# Reading a nanobody interface through its substitutions

The target is a cation transporter from Bacillota, possibly just one domain of it.

Target sequence: MIKKFRLEGLDCANCASKIENAIRKVEIIDSVTVDFMAAKLVIEAEESEIEEAIEISKGIIKKLEPEIVVKKR

Starting nanobody, numbered sequentially along the chain: EVQLQASGGGLVQPGGSLRLSCAASGITSGIKHMSWYRQAPGKQREVVATILTEDFLYYQDSVEGRFTISRDMAKNTVYLQMNSLKPEDTAVYFCNAARRRGGIERYWGQGTQVTVSS

Predicted complex (target, then binder):
């Protein structure tokens, strides 16, 4: 299952890479992409795992870049 | 198979502390993702804290700054140190482990009751 979000306040490519690399370490996430130019987060996980994967990913973003707001597209 | 044993619950006064333990046994190789969940009466089970590595921790907002998740890799044991406990923390606490083996495998421990009451 794939879920897509907008990252409001994402303002540097290095920040996007840092977020992507941290989220990629989450065991229950099958794949992740943070696209700096589109300000987009794409998460793929099993249907049973996707809601927790989203919660953990939001927590990571809040810790690394607390000014970013995650919006469902 | 992986088996989890959670312990350390109890009755405490507001502002008190408890330390929960979750020991993993069986075939535990490859287990990195371990979490504490809680379920209060009439509410859905929710993730409280997750540890992936010593440098990669997740906390629910309501417990951040008060709870600390940690791990003893040699003992395959995860701990939840709960400080500054509030009545709102009253719940059954469950530990969980996740492992990727083709798909995601999840293992649940028995619950341990935490009651915070004056």
């Amino acid at each position: 299952m794939i879920k897509k979000f907008r990252l409001e306040g994402l303002d540097c490519a290095n920040c996007a890479s840092k977020i992507e690399n941290a989220i990629r370490k989450v065991e229950i996430i099958d794949s992740v992409t943070v696209d700096f130019m589109a300000a987009k987060l794409v998460i793929e996980a099993e249907e049973s795992e996707i809601e927790e994967a989203i919660e953990i990913s939001k927590g990571i973003i809040k810790k690394l870049e607390p000014e970013i707001v995650v919006k469902k597209r | 198979e992986v088996q989890l044993q959670a312990s350390g619950g109890g009755l405490v006064q507001p502002g008190g502390s408890l330390r929960l333990s979750c020991a993993a046994s069986g075939i535990t190789s490859g287990i990195k993702h371990m979490s504490w969940y809680r379920q209060a009466p009439g509410k859905q089970r929710e993730v409280v804290a997750t540890i992936l590595t010593e440098d990669f921790l997740y906390y629910q907002d309501s417990v951040e700054g008060r709870f600390t998740i940690s791990r003893d890799m040699a003992k395959n044991t995860v701990y939840l140190q709960m400080n500054s406990l509030k009545p709102e923390d009253t719940a059954v606490y469950f530990c969980n482990a996740a492992r990727r083996r083709g798909g995601i495998e999840r293992y649940w421990g028995q619950g341990t009751q935490v009651t915070v009451s004056s």

Every structure and every effect on binding described here comes from computation, not experiment.

## Trial 1

Q: The binder's H33, in CDR1, rests against target loop residues E27 and I28, while its L57, in CDR2, only grazes target K63. What does H33→Q/L57→T do?

A: The pair is predicted to be beneficial, and this design becomes the incumbent, the best so far. Q33 keeps the histidine's contacts and adds a hydrogen bond to the E27 backbone, while T57 hydrogen-bonds to K63. Elsewhere, binder E54 gains a salt bridge with target K25 and binder Y58 a hydrogen bond to target E55, though a few other contacts lapse. Better polar pairing probably helps, but neither substitution can be credited alone.

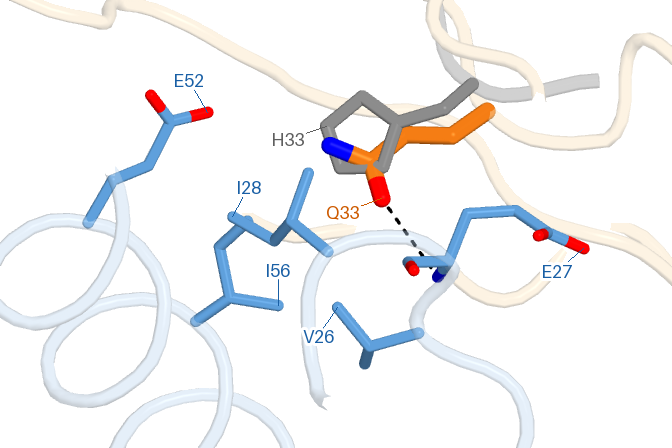
H33→Q near target E27 and I28, with the old side chain gray, the new one orange and target residues blue. Here and below, any dashes link polar atoms that lie close in one sampled model; the text counts only contacts that most of the models share.

## Trial 2

Q: The binder's L52, in CDR2, lies against target V26. How does L52→K fare?

A: The variant is a far poorer predicted binder, with no reliable placement on the target. A charged side chain probably suits the nonpolar valine badly, especially with the target's R24 and K25 nearby.

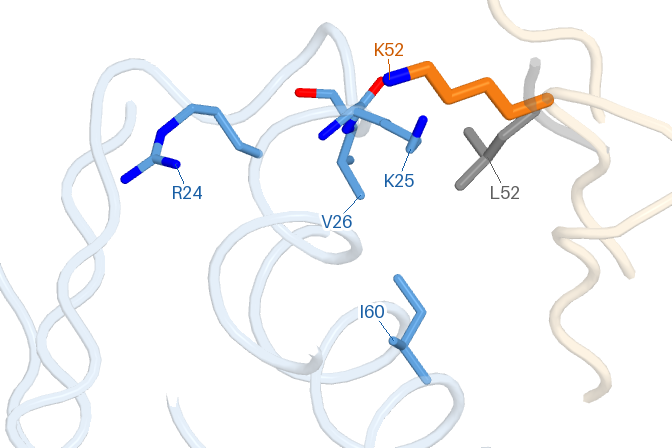
L52→K, overlaid on the earlier design's pose, with target R24, K25 and V26.

## Trial 3

Q: In CDR3, the binder's R106 forms salt bridges with E49 and E52 on a target helix. What follows from R106→Q?

A: It is predicted to be strongly deleterious, and no dependable complex emerges. Glutamine can hydrogen-bond but carries no charge, which suggests that these glutamates want a positive partner.

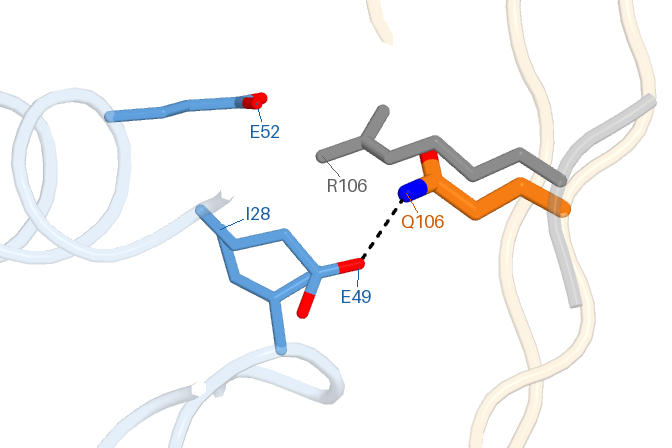
R106→Q with target I28, E49 and E52.

## Trial 4

Q: The binder's T53, in CDR2, brushes target K25. Its R100, in CDR3, hydrogen-bonds to the backbone of target E27 and I29 and forms a salt bridge with D30. What about T53→L/R100→L?

A: Predicted binding falls sharply, and the binding mode is uncertain. Leucine's side chain can supply none of the arginine's polar interactions, a plausible cause, although T53→L may contribute.

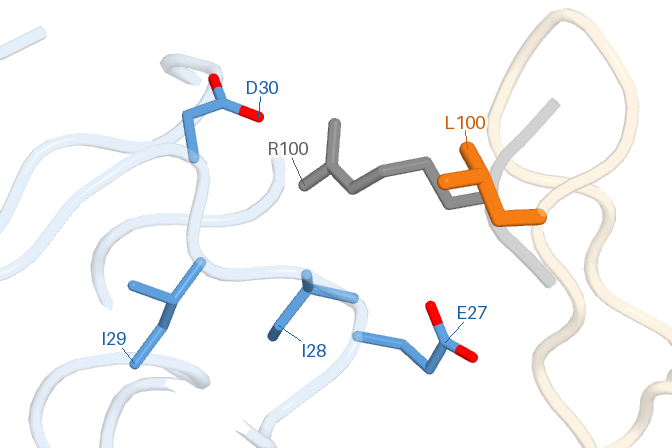
R100→L with target E27, I28, I29 and D30.

## Trial 5

Q: The binder's G103, in CDR3, has only a glancing contact with target E46, while R106 pairs with target E49 and E52. What is the effect of G103→R/R106→P?

A: This is a much poorer predicted binder, lacking a trustworthy pose. An arginine at 103 does not appear to replace the one at 106. Removing glycine and adding proline could also distort the loop.

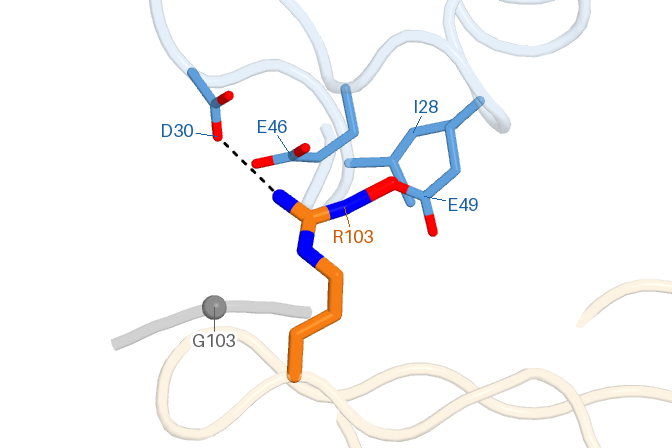
G103→R with target D30, E46 and E49.

## Trial 6

Q: In CDR2, the binder's T57 hydrogen-bonds to target K63, and its Y58 lies along target E55 and I56, hydrogen-bonding to E55. How does T57→Y/Y58→F compare with the incumbent?

A: The pair is predicted to be highly deleterious. Y57 bonds to K63 through its own backbone, and F58 shifts to target I60. The salt bridge from binder E54 to target K25 also disappears. Losing the hydroxyl at 58 may matter, but so may the added bulk at 57.

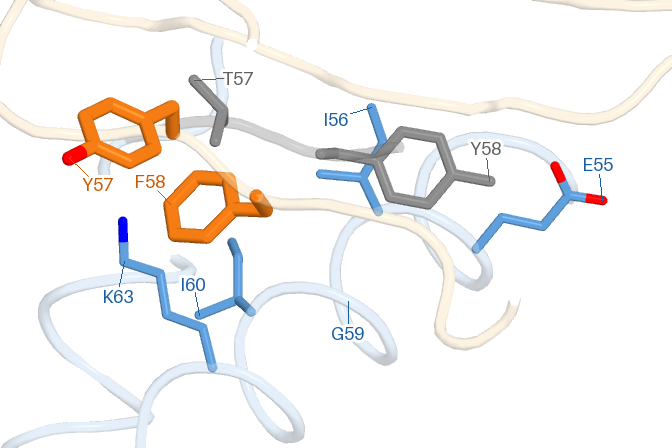
T57→Y/Y58→F with target E55, I56, I60 and K63.

## Trial 7

Q: The binder's R100 engages the backbone of target E27 and I29 and the charge of D30. What happens with R100→Y?

A: The result is a poorer predicted binder. Y100 retains only a hydrogen bond from its own backbone to E27. Like leucine, tyrosine presumably cannot match the way arginine donates hydrogen bonds while complementing an aspartate.

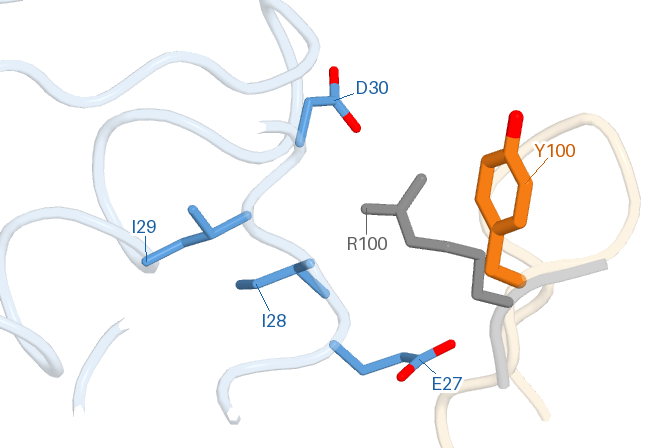
R100→Y with target E27, I29 and D30.

## Trial 8

Q: The binder's T53 just reaches target K25, and its I104, in CDR3, sits against target I28. Where does T53→Y/I104→K lead?

A: The combination is predicted to be strongly deleterious. Y53 leans on K25 and hydrogen-bonds to the backbone of target A22, while K104 leaves I28 for salt bridges with target D30 and E46. These gains may not repay the loss of the isoleucine contact and of the bridge from binder E54 to K25. The substitutions' separate effects are unknown.

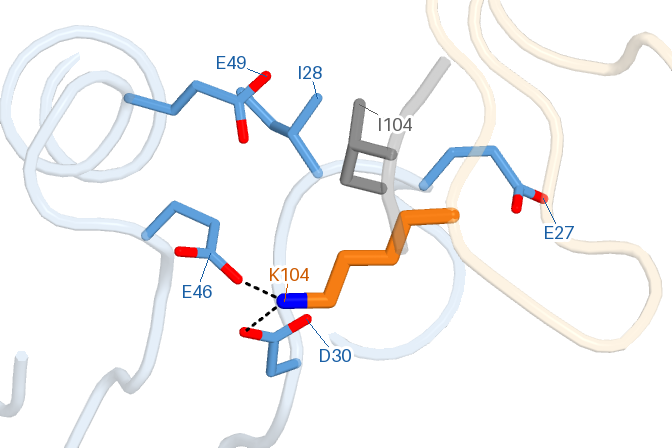
I104→K with target I28, D30 and E46.

## Trial 9

Q: The binder's F56, in CDR2, contacts the target's helical A22 and K25. What does F56→I bring?

A: It gives a better predicted binder, which becomes the incumbent and carries Q33, I56 and T57 forward. The new isoleucine keeps A22 and K25 and also reaches target I60. A compact, branched side chain seems to fit between these helices better than a flat ring.

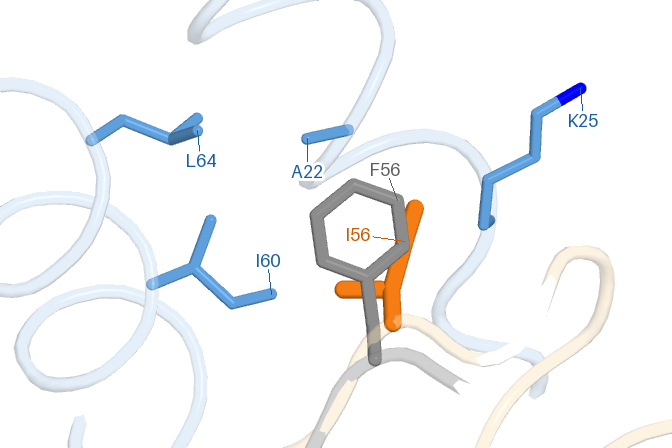
F56→I with target A22, K25, I60 and L64.

## Trial 10

Q: In the incumbent, binder L52 nestles against target K25 and V26. How does L52→P do?

A: The substitution is predicted to be deleterious. P52 keeps V26 and makes a backbone-to-backbone hydrogen bond with target E27, but leaves K25. Binder Q33 loses its own bond to the E27 backbone. Other contacts appear, yet proline's short, rigid ring probably fills this spot less well than leucine.

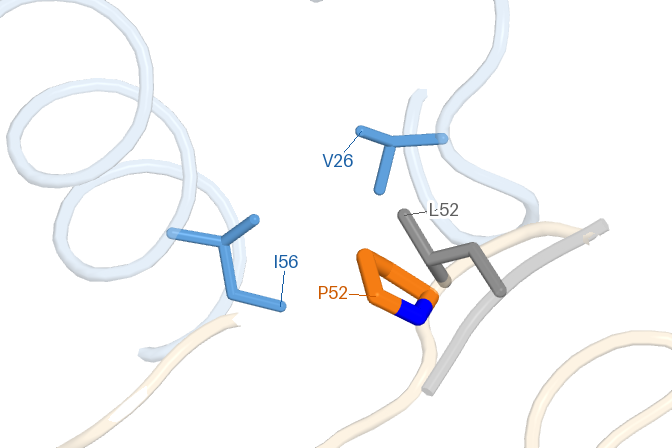
L52→P, with the old binder overlaid on the new pose, near target V26 and I56.

## Trial 11

Q: The binder's R106 is salt-bridged to target E49 and E52. What comes of R106→N?

A: A far poorer predicted binder results, and its position on the target is unresolved. Asparagine is uncharged and even shorter than glutamine, so it likely leaves the acidic patch without a partner.

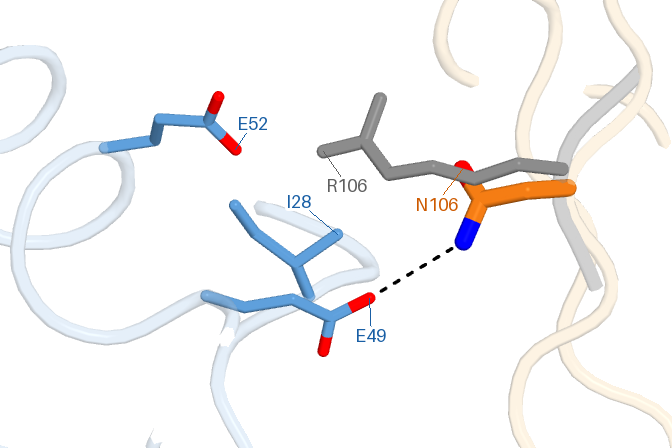
R106→N with target I28, E49 and E52.

## Trial 12

Q: The binder's I104 makes a nonpolar contact with target I28. What is expected of I104→Y?

A: It is predicted to be deleterious. Y104 still meets I28 and adds contact and a hydrogen bond with target E49, while binder K32 loses touch with target E27. The contacts do not clearly explain the decline.

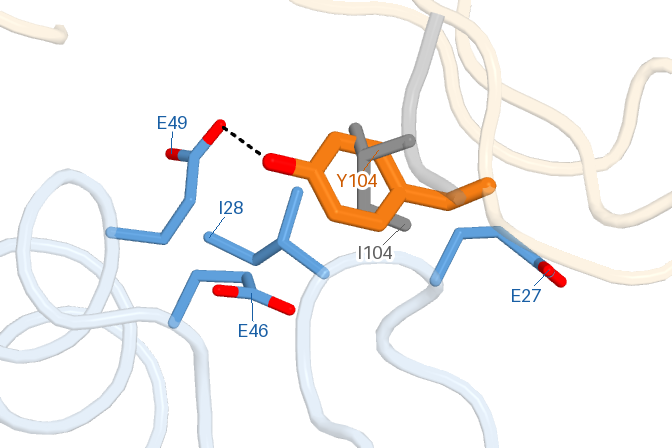
I104→Y with target E27, I28 and E49.

## Trial 13

Q: The binder's Q33 lies against target E27 and hydrogen-bonds to its backbone, while I104 meets target I28. What does Q33→N/I104→S do?

A: The variant is a much poorer predicted binder, with no credible docking arrangement. Both side chains shrink: asparagine may fall short of the backbone, and serine offers I28 little nonpolar surface. Either could be responsible.

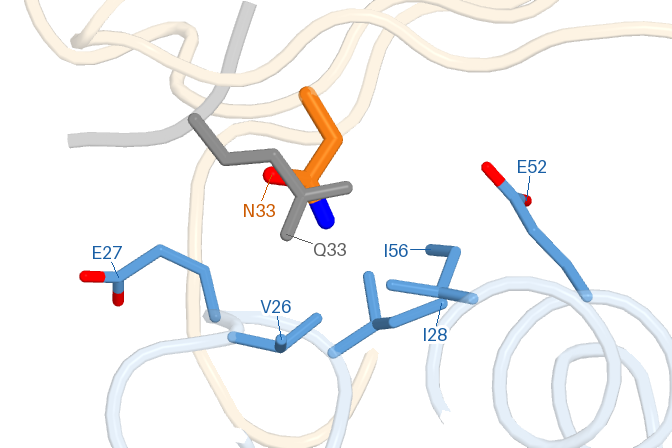
Q33→N with target V26, E27 and I28.

## Trial 14

Q: The binder's K32, in CDR1, touches target E27, and I104 touches the neighbouring I28. How does K32→N/I104→S turn out?

A: This pair is predicted to be severely deleterious, and the modelled complex is unreliable. Sharing I104→S with the previous trial makes that substitution a suspect, although each time it comes with a change beside E27.

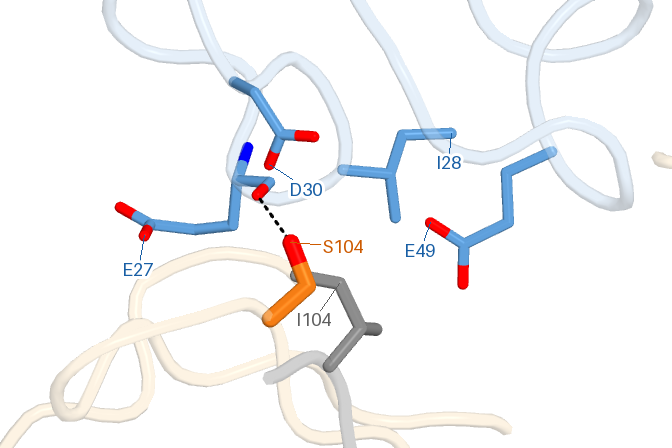
I104→S with target E27, I28, D30 and E49.

## Trial 15

Q: The binder's Y58 covers target E55, I56 and G59 and hydrogen-bonds to E55. What is the outcome of Y58→I?

A: It yields a far poorer predicted binder. I58 contacts target I56, G59 and I60 but makes no hydrogen bond, and the binder's own I56 loses target I60. Together with the earlier phenylanine variant, this suggests that nonpolar contact alone is insufficient here.

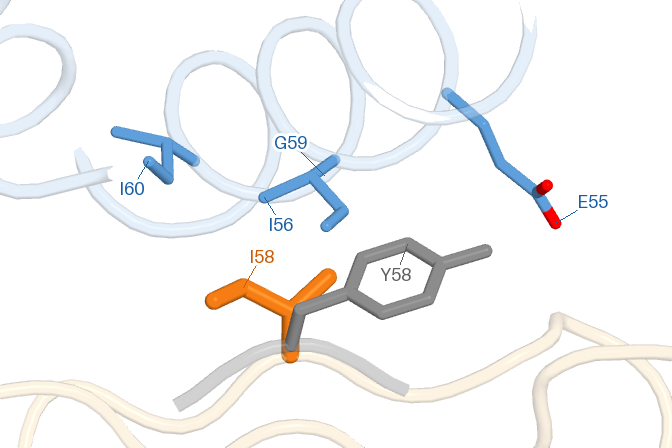
Y58→I with target E55, I56, G59 and I60.

## Trial 16

Q: The binder's R106 balances the negative charges of target E49 and E52. What about R106→L?

A: The effect is predicted to be strongly deleterious. L106 touches E49 but cannot form salt bridges. Binder Y37, in the framework, loses its hydrogen bond to target E52, and binder I56 parts from target A22 and I60. The missing charge is the likeliest cause.

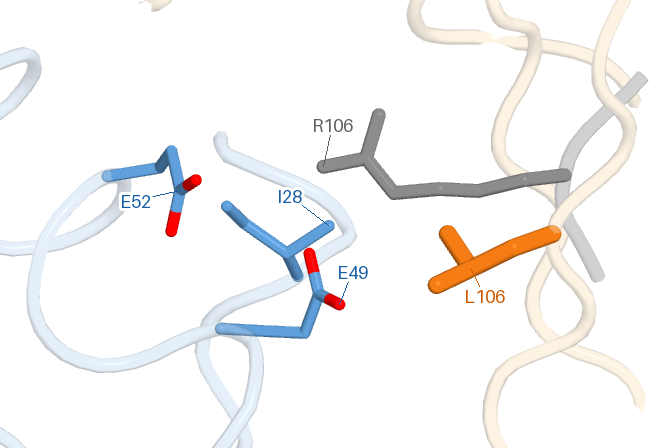
R106→L with target I28, E49 and E52.

## Trial 17

Q: With binder R106 still paired to target E49 and E52 in the incumbent, how does R106→I perform?

A: The design is a much poorer predicted binder. I106 rests on E49, and no contacts are lost at other positions. That points more directly to the salt bridges as what this position contributes.

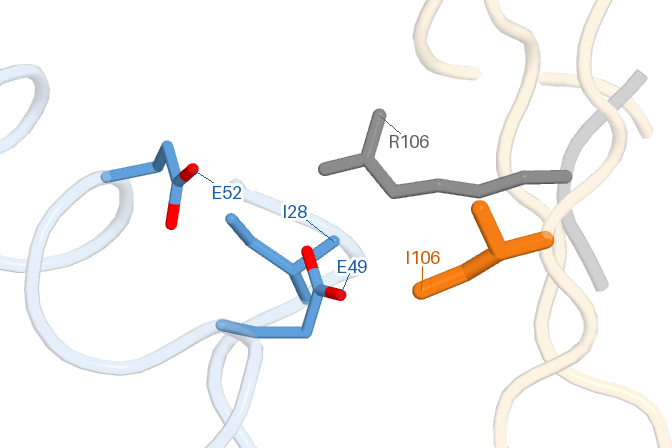
R106→I with target I28, E49 and E52.

## Trial 18

Q: The binder's L52 contacts target K25 and V26, while Y58 spans target E55, I56 and G59 with a hydrogen bond to E55. What does L52→I/Y58→S do?

A: The pair is predicted to be roughly neutral, so the incumbent stays. I52 preserves the leucine's contacts. S58 remains against target I56 and G59 and hydrogen-bonds to the I56 backbone. A small hydroxyl-bearing residue may therefore stand in for tyrosine, at least alongside I52.

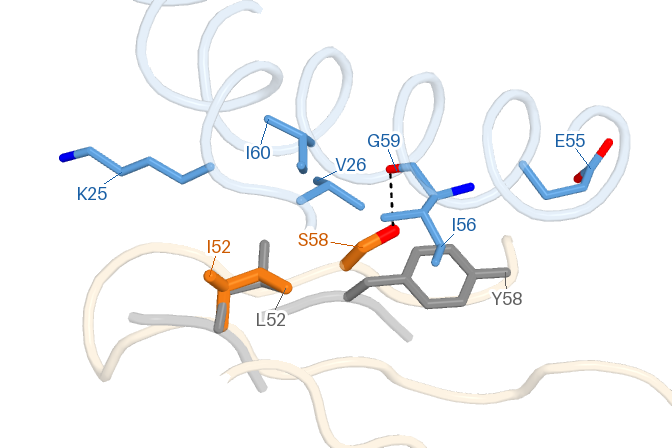
L52→I/Y58→S with target K25, V26, E55, I56 and G59.

## Trial 19

Q: Again binder L52 lies on target K25 and V26, and binder Y58 on target E55, I56 and G59. How does L52→R/Y58→N compare?

A: It is predicted to be deleterious. R52 keeps only V26, while N58 touches target I56 and hydrogen-bonds to the E55 backbone. Binder Q33 swaps target E27 for E52, and binder I56 loses target A22. Positive charge at 52 may be unwelcome, as with lysine, but the asparagine could share the blame.

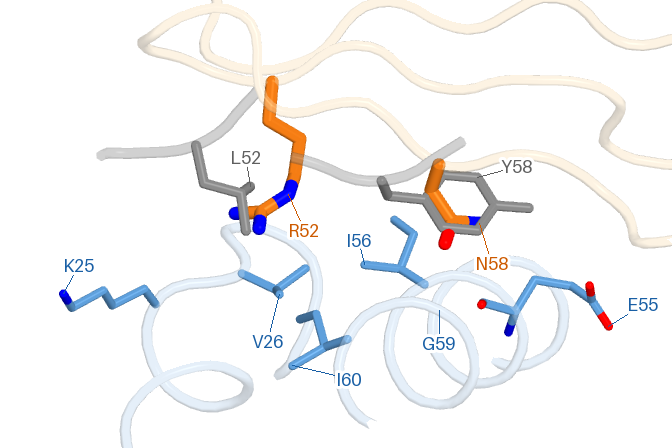
L52→R/Y58→N with target K25, V26, E55 and I56.

## What the predictions favor

The best design overall comes from trial 9 and carries H33→Q/F56→I/L57→T. It is a far better predicted binder than the starting nanobody, with a confidently modelled interface.

Final sequence: EVQLQASGGGLVQPGGSLRLSCAASGITSGIKQMSWYRQAPGKQREVVATILTEDITYYQDSVEGRFTISRDMAKNTVYLQMNSLKPEDTAVYFCNAARRRGGIERYWGQGTQVTVSS

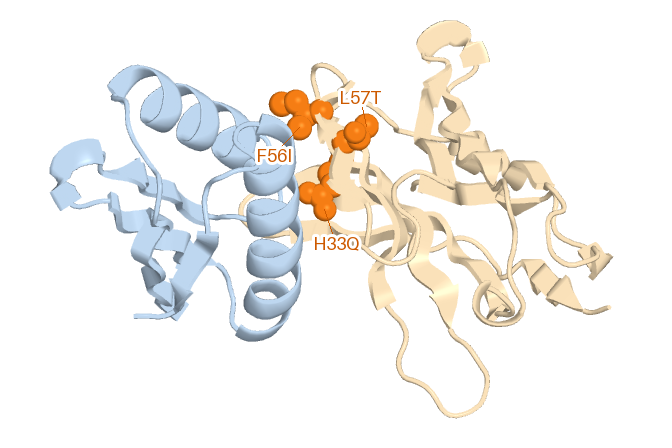
The final complex, with the target pale blue, the binder pale orange and side chains that differ from the start as orange spheres.

The predictions favor arginines in CDR3 facing the target's acidic residues. Binder R106 pairs with E49 and E52, and every replacement tried is predicted to be strongly deleterious. Binder R100 serves D30 and the neighbouring loop backbone.

Between the charges, they favor medium-sized aliphatic side chains on the binder: leucine or perhaps isoleucine at 52 against target K25 and V26, isoleucine at 56 against A22, K25 and I60, and isoleucine at 104 against I28.

Hydrogen-bonding groups complete the surface. Binder Q33 and T57, favored as a pair, reach target E27 and K63. Position 58 appears to want a hydroxyl, from tyrosine or possibly serine. Binder Y37 meets target E52, E54 meets K25, and D61 and E64 meet K62, though these binder positions are untested.

The predictions argue against removing either arginine, placing a positive charge or proline at 52, making 58 purely nonpolar, or exchanging I104 for a polar or bulky residue, even when the exchange adds hydrogen bonds or salt bridges.